User: Which part of the target's surface does this nanobody cover? The target is a DUF6894 family protein from Methylobacterium.

Target sequence: MAQRFYVDLSDSENLIRDEEGVDADSLEEILEQAKIVIAEMLLSGKFDYSDGGWQLVIRSENGAVVATIPFVAET

Starting nanobody: QVQLQESGGGSVQAGGSLRLSCVASGSIGYILEMDWYRQAPGKQRELVAGITIPGRIDYGDFVKGRFTISRDNAKNTVYLQMDSLKPEDTAVYYCAAEIKKLFGSTEDYWGHGTQVTVSS

The two are predicted to dock like this:
Amino acid sequence: MAQRFYVDLSDSENLIRDEEGVDADSLEEILEQAKIVIAEMLLSGKFDYSDGGWQLVIRSENGAVVATIPFVAET
Amino acid sequence: QVQLQESGGGSVQAGGSLRLSCVASGSIGYILEMDWYRQAPGKQRELVAGITIPGRIDYGDFVKGRFTISRDNAKNTVYLQMDSLKPEDTAVYYCAAEIKKLFGSTEDYWGHGTQVTVSS
């Protein structure tokens, strides 16, 4: 059964709240997809991750934060 | 499906001010950049201003400090404050957005436009 997750985009001064949400089969699936989205956003040239602090915040259906994934360059 | 709705256009005397708004609705995902473009009859569409999620701003050369773009991330809204308006600013002003969805590719969306008319 699919679960609903909400994936916010934030830094120290900004919160872009995901009010729609997305269905996924598991938290593992949403974590894997979040990494892909971060990479695509960095490649777009619109996102300056060098300022630091940007992250995706994954919330469960109840609104509780279940994971946080920072925008970081791979080493 | 994404919808962009412009508002705030209208008629004003030269030297006046207008504030345009553009609200994104629907399955909007992450709005990577929102832009204002304008097009006068017989001219090519030109960038007025753009703003990205981190707040990086770009203006068209003709703006010269007269216009200010801003963004309310909580409301998925971008604004264009237009001051010291001139008759040559008369055009249809379009909102555009570059949108990334969590599951999907990056796509561009356009509003229907709002008319701005500046009288001498």

Advisor: It covers a largely hydrophobic patch where the target's strand residues V7, L9, I16, V22 and L56 meet its helical residues I30, Q33, V37 and M41. Around the patch lie the target's acidic E20 and E40 and a loop carrying K46 and F47. All structures and binding effects here are computed, and none is measured.

Numbering runs sequentially along each chain, without an antibody scheme. Every swap is in the binder, and each mutant is compared with the parent sequence, meaning the best design so far.

User: Is I53Q+L102I likely to be harmful to binding?

Advisor: Yes, likely harmful. In the parent, I53 in CDR2 rests against target L9, I16 and W54. L102 in CDR3 lies on target V22, Q33 and V37, and its backbone hydrogen-bonds to Q33. The mutant has no reliable predicted placement. Polar glutamine may suit a greasy site poorly, but this pair cannot separate the two swaps.

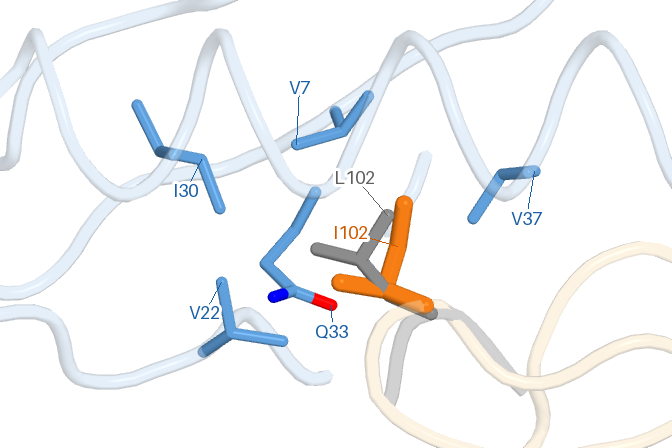
L102I beside target V7, V22, I30, Q33 and V37, with the old side chain gray, the new one orange and target residues blue. These views use one predicted model apiece and draw its polar contacts as dashes; the text goes by what most predictions agree on, which may be fewer bonds.

User: Does T52D+F103I help or hurt?

Advisor: It is predicted to hurt. T52 in CDR2 leans on target K46, and F103 in CDR3 covers target V22, I30 and Q33. The mutant's position is too uncertain to assign new contacts. Burying a charge or losing the broad ring could each be responsible.

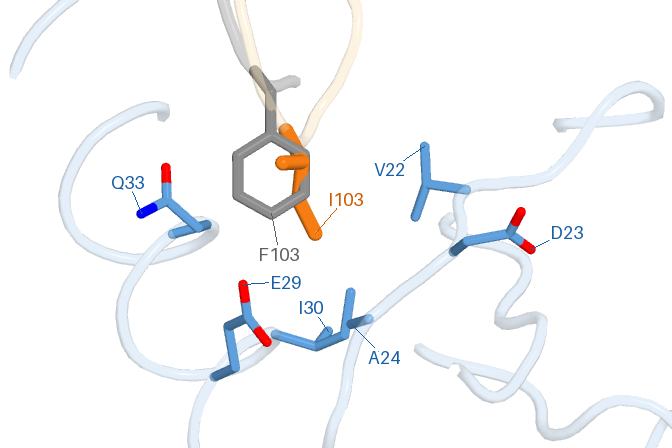
F103I with target V22, E29, I30 and Q33.

User: Does I28L hurt binding?

Advisor: No, predicted binding is essentially unchanged. I28 in CDR1 only grazes target E20, and leucine finds no lasting partner. Framework N73 also loses contact with target I16, at little apparent cost. The parent stays.

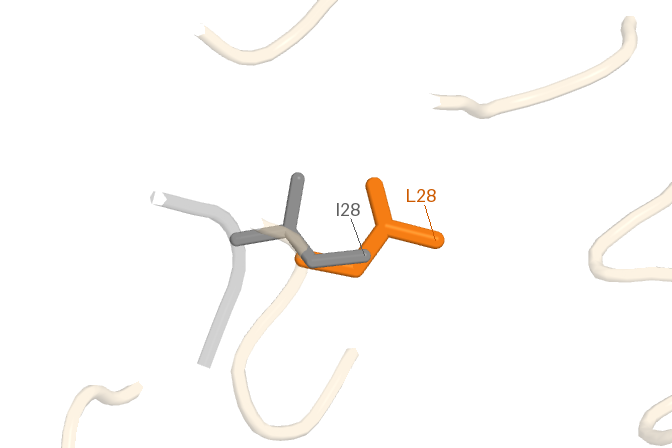
I28L, with no target residue near enough to draw.

User: Does L102S bind more tightly or more loosely than the parent sequence?

Advisor: More loosely, by prediction. Leucine fills the space among target V22, Q33 and V37, whereas the serine mutant settles into no trustworthy arrangement. A small polar side chain probably leaves that hydrophobic surface uncovered.

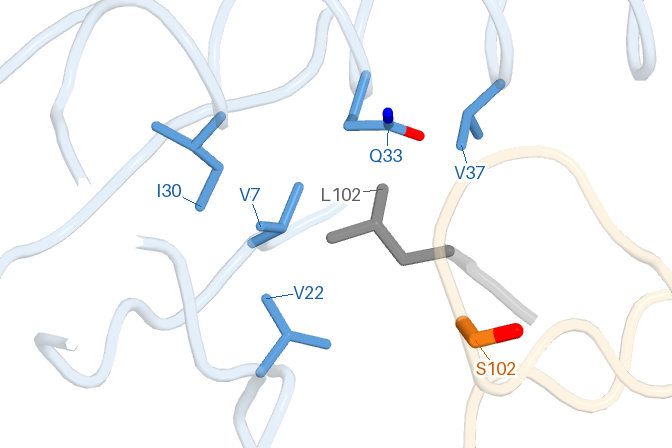
L102S among target V7, V22, I30, Q33 and V37.

User: Say whether I53M raises binding.

Advisor: It doesn't; predicted binding is flat. Methionine meets the same target residues as isoleucine: L9, I16 and W54. The site seems to accept either hydrophobic shape, and I53 stays.

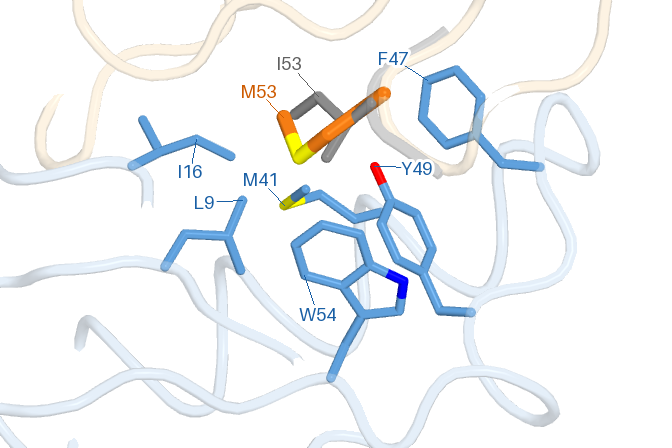
I53M near target L9, I16 and W54.

User: Is Y30W+K100L likely to be harmful?

Advisor: Yes, likely harmful. Y30 in CDR1 hydrogen-bonds to the backbone of target V7 and nestles against L9, V37 and L56. K100 in CDR3 lies along target V37 and forms a salt bridge with E40. The mutant cannot be placed with confidence. Tryptophan may be too bulky, and leucine cannot pair with an acid, but neither effect is isolated.

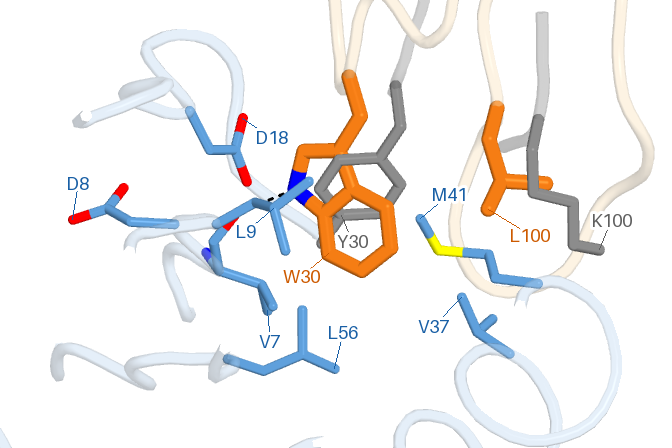
Y30W+K100L with target V7, L9, V37, M41 and L56.

User: Does Y30L help or hurt?

Advisor: Neither, in the prediction. Leucine gives up the hydrogen bond to target V7 and the contacts with L9 and V37, keeps L56 and picks up M41. Binder L102 meanwhile trades target V22 for A34. Hydrophobic contact seems enough at position 30 in this parent, which keeps its tyrosine.

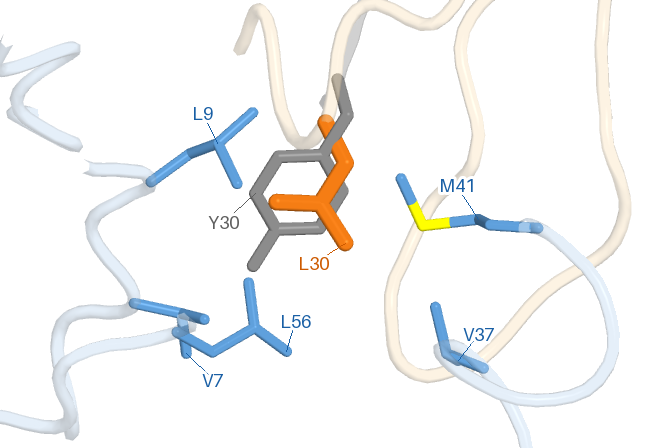
Y30L among target V7, L9, V37, M41 and L56.

User: Does G104D hurt binding?

Advisor: No, modelled binding stays about level. Neither residue at this CDR3 position holds on to the target. Binder Y30 gains target M41, while L102 loses target V22 and its backbone bond to Q33, with no clear net effect. G104 stays.

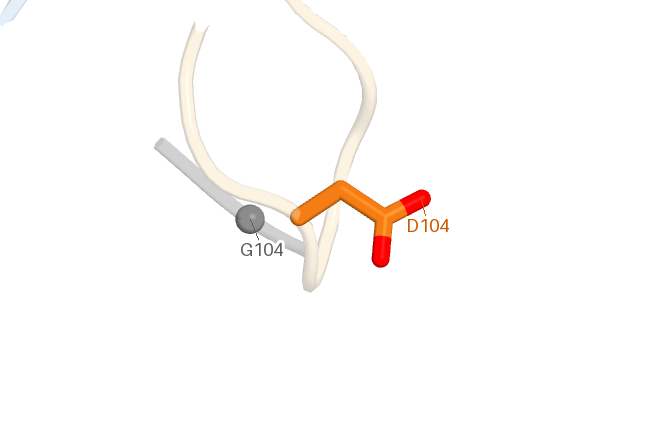
G104D, with no target residue within drawing range.

User: Does P54R bind more tightly or more loosely than the parent?

Advisor: Neither; it is expected to bind about as well. P54 in CDR2 sits against target F47, and arginine reaches both F47 and W54. Binder I53 loses target W54, while binder Y30 and L32 gain target M41 and K46, respectively. These rearrangements bring no clear advantage, so the parent stands.

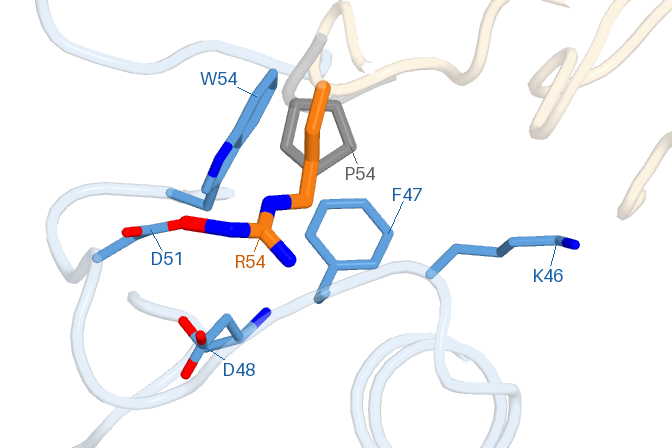
P54R beside target K46, F47, D48 and W54.

User: Say whether S27R raises binding.

Advisor: It doesn't; computed binding is flat. S27 in CDR1 hydrogen-bonds to target E20. Arginine lies against that glutamate and forms a salt bridge, and binder L102 gains target V7. Water may compete with the charge pair, leaving it worth no more than serine's bond. S27 stays.

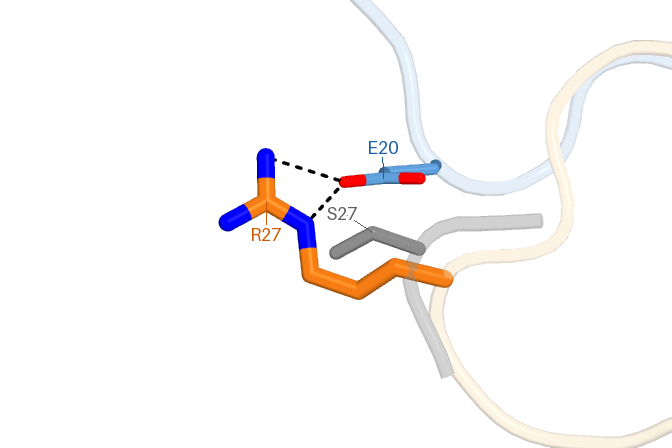
S27R next to target E20.

User: Is P54S likely to be harmful?

Advisor: No, likely beneficial, and by a large margin. Serine keeps proline's contact with target F47, adds D48 and hydrogen-bonds to the backbone of K46. Binder I53 shifts from target L9 and W54 to K46, binder L32 also reaches K46, and Y30 gains target M41.

Arginine also replaces proline's rigid ring without a predicted gain, so flexibility alone is an unlikely explanation. A short side chain that bonds to the target's loop seems the better one. This mutant becomes the parent sequence.

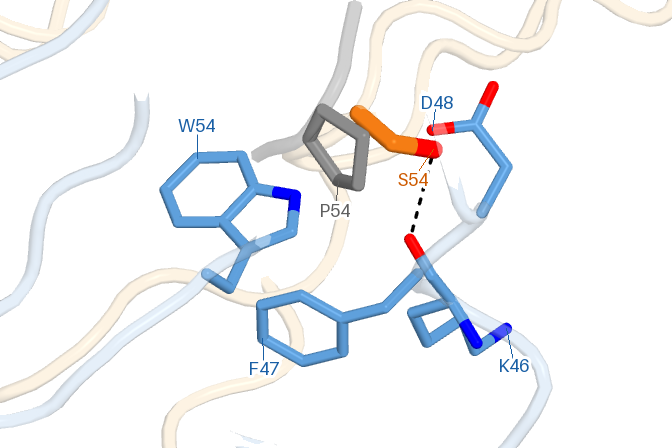
P54S beside target K46, F47, D48 and W54.

User: Does Y30L+T52N help or hurt?

Advisor: It hurts predicted binding badly. In the parent, Y30 bonds to the backbone of target V7 and touches L9 and M41, while T52 rests on target K46. No dependable arrangement emerges for the mutant. Y30L alone is neutral in the starting design, which casts suspicion on T52N, though the parent has changed and the swaps may interact.

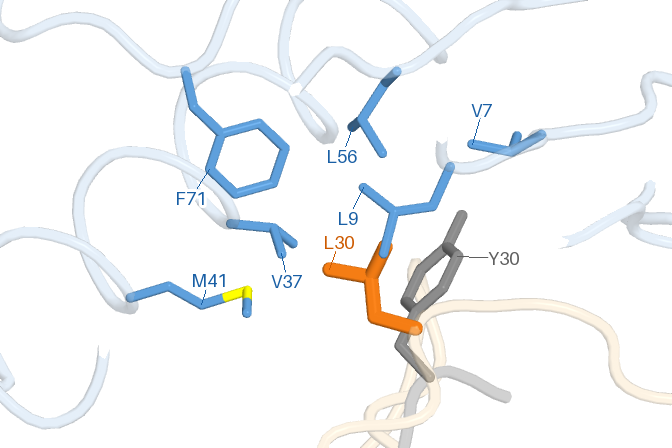
Y30L with target V7, L9, V37, M41 and L56.

User: Does L32G+S54A hurt binding?

Advisor: Yes, it is predicted to hurt a great deal. L32 in CDR1 fits against target M41, K46 and F47, whereas glycine only brushes the last two. Alanine at 54 lacks serine's bond to the target K46 backbone and moves toward D48 and D51, bonding to D48 through its own backbone.

Binder E33 exchanges its salt bridge with target K46 for a backbone bond, T52 loses K46, and Y30 loses its bond to target V7. New contacts, including binder I31's backbone bond to target Y49, apparently fail to compensate. The grip on the loop seems disturbed, and either swap could contribute.

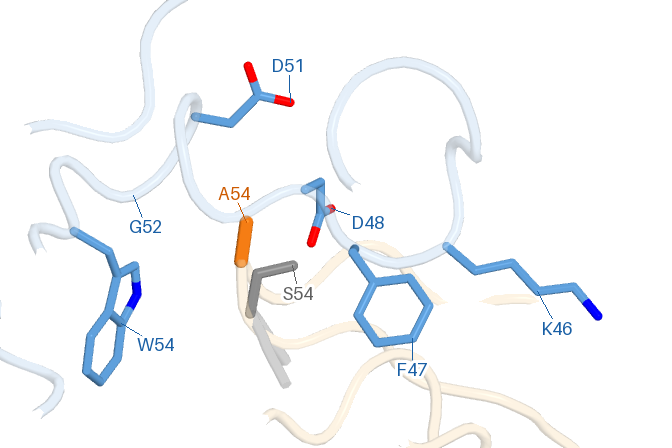
S54A near target K46, F47, D48 and D51.

User: Does L102I alone bind more tightly or more loosely than the parent?

Advisor: Neither; its predicted binding is about the same. Isoleucine keeps leucine's contacts with target V7, V22 and V37 and the backbone bond to Q33, though it no longer lies against Q33. Binder N73 loses target I16. This tolerance points toward I53Q as the trouble in the earlier pair, although that has a different parent. L102 stays.

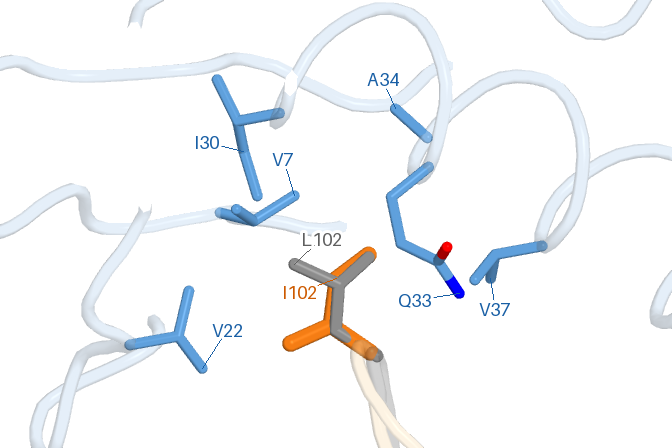
L102I among target V7, V22, Q33 and V37.

User: Say whether F103Y raises binding.

Advisor: It does, according to the prediction. The ring still rests on target V22 and Q33, loses I30, and gains a hydrogen bond to E29. Binder N73 also bonds to target N14, and K100 settles against target E40. Tyrosine's hydroxyl plausibly suits a spot where hydrophobic surface borders an acid. This is the new parent, carrying P54S+F103Y.

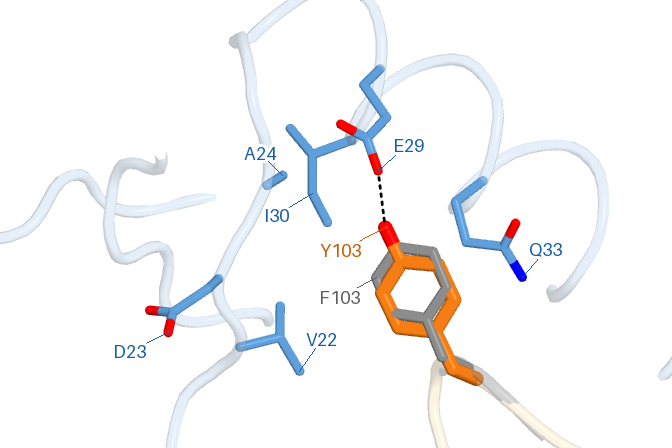
F103Y with target V22, E29, I30 and Q33.

User: Is Y30F+K100I likely to be harmful?

Advisor: Yes, likely harmful. Phenylalanine touches target V7, L9, V37, M41 and L56 but lacks the hydroxyl for bonding to V7. Isoleucine keeps lysine's contacts with target V37, E40 and M41 but cannot form the salt bridge. Elsewhere, binder L32 loses target F47, S54 loses target D48, and N73 loses its bond to target N14. The lost polar interactions may outweigh the added hydrophobic contact, though neither swap can be singled out.

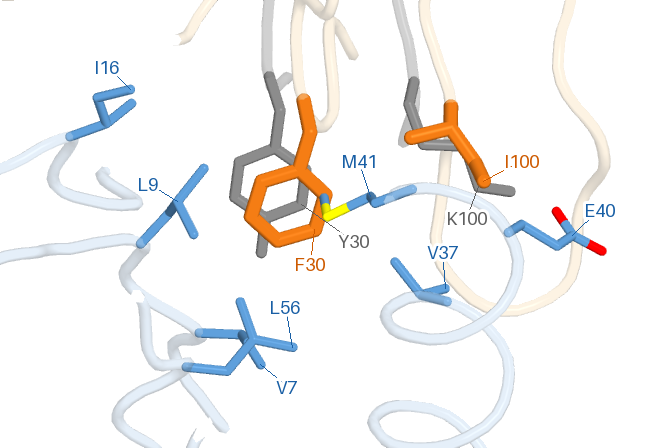
Y30F+K100I with target V7, L9, V37, E40 and M41.

User: Does L102M+T106I help or hurt?

Advisor: It is predicted to help. Methionine keeps leucine's contacts with target V7, V22, I30, Q33 and V37, retains the backbone bond to Q33, and adds A34. Farther along CDR3, T106 has no stable target partner, and isoleucine only skims target E40 and S44. Flexible methionine may fill the hollow more fully, but neither swap appears alone, so the credit stays with the pair. Both enter the parent sequence.

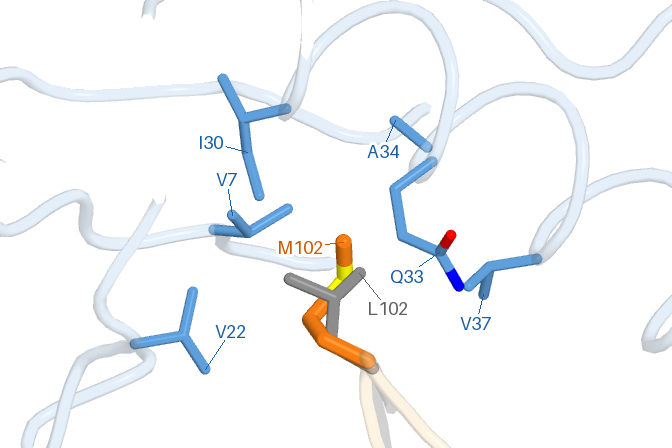
L102M among target V7, V22, I30, Q33, A34 and V37.

User: Does K100Y hurt binding?

Advisor: Yes, the predicted loss is large. Tyrosine still touches target V37 and E40 but loses M41 and the salt bridge to E40. Binder M102 also loses its backbone bond to target Q33. Every mutant that replaces K100 fares worse, which suggests that its charge matters, and here the bulky ring may also displace CDR3. K100 stays.

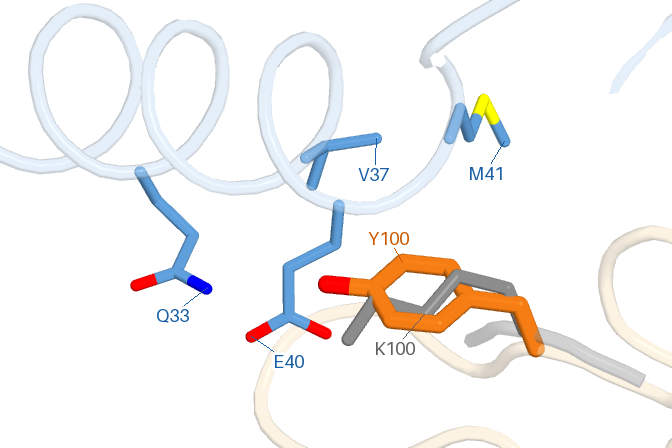
K100Y beside target Q33, V37, E40 and M41.

User: Which design is best overall?

Advisor: The one carrying P54S+L102M+F103Y+T106I. It is predicted to bind far better than the starting nanobody, with a confidently modelled interface.

Final sequence: QVQLQESGGGSVQAGGSLRLSCVASGSIGYILEMDWYRQAPGKQRELVAGITISGRIDYGDFVKGRFTISRDNAKNTVYLQMDSLKPEDTAVYYCAAEIKKMYGSIEDYWGHGTQVTVSS

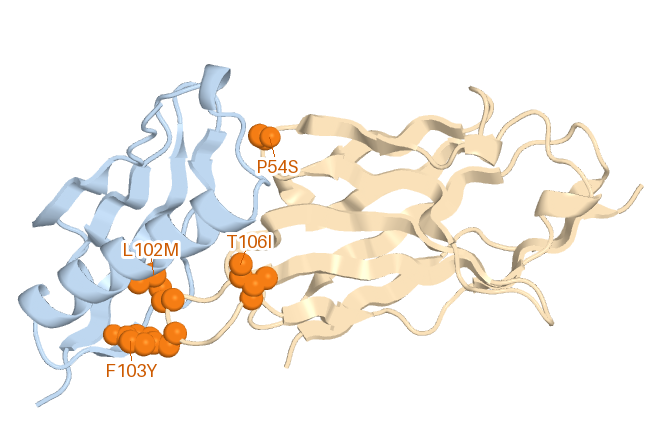
The whole final complex, with the target pale blue, the binder pale orange and side chains that differ from the start as orange spheres.

User: What does this target want from a binder?

Advisor: The predictions favor hydrophobic side chains in the central patch, with well-placed polar partners around it. In CDR3, they favor a sizeable nonpolar residue at 102 between the target's helix and strands, with methionine alongside I106 faring best. They also favor tyrosine at 103, reaching target E29, and lysine at 100, paired with target E40.

At the target's loop, they favor serine at 54, bonded to the K46 backbone. The best design surrounds that loop with binder L32, T52 and a hydrophobic residue at 53, while binder E33 and E98 pair with target K46. Binder Y30 covers target L9 and M41 and bonds to V7, although leucine is tolerated there in the starting design.

The predictions argue against serine at 102 and against replacing K100, and more tentatively against stripping L32 and S54 of their contacts or changing T52. The swaps at 27, 28 and 104 offer no predicted gain.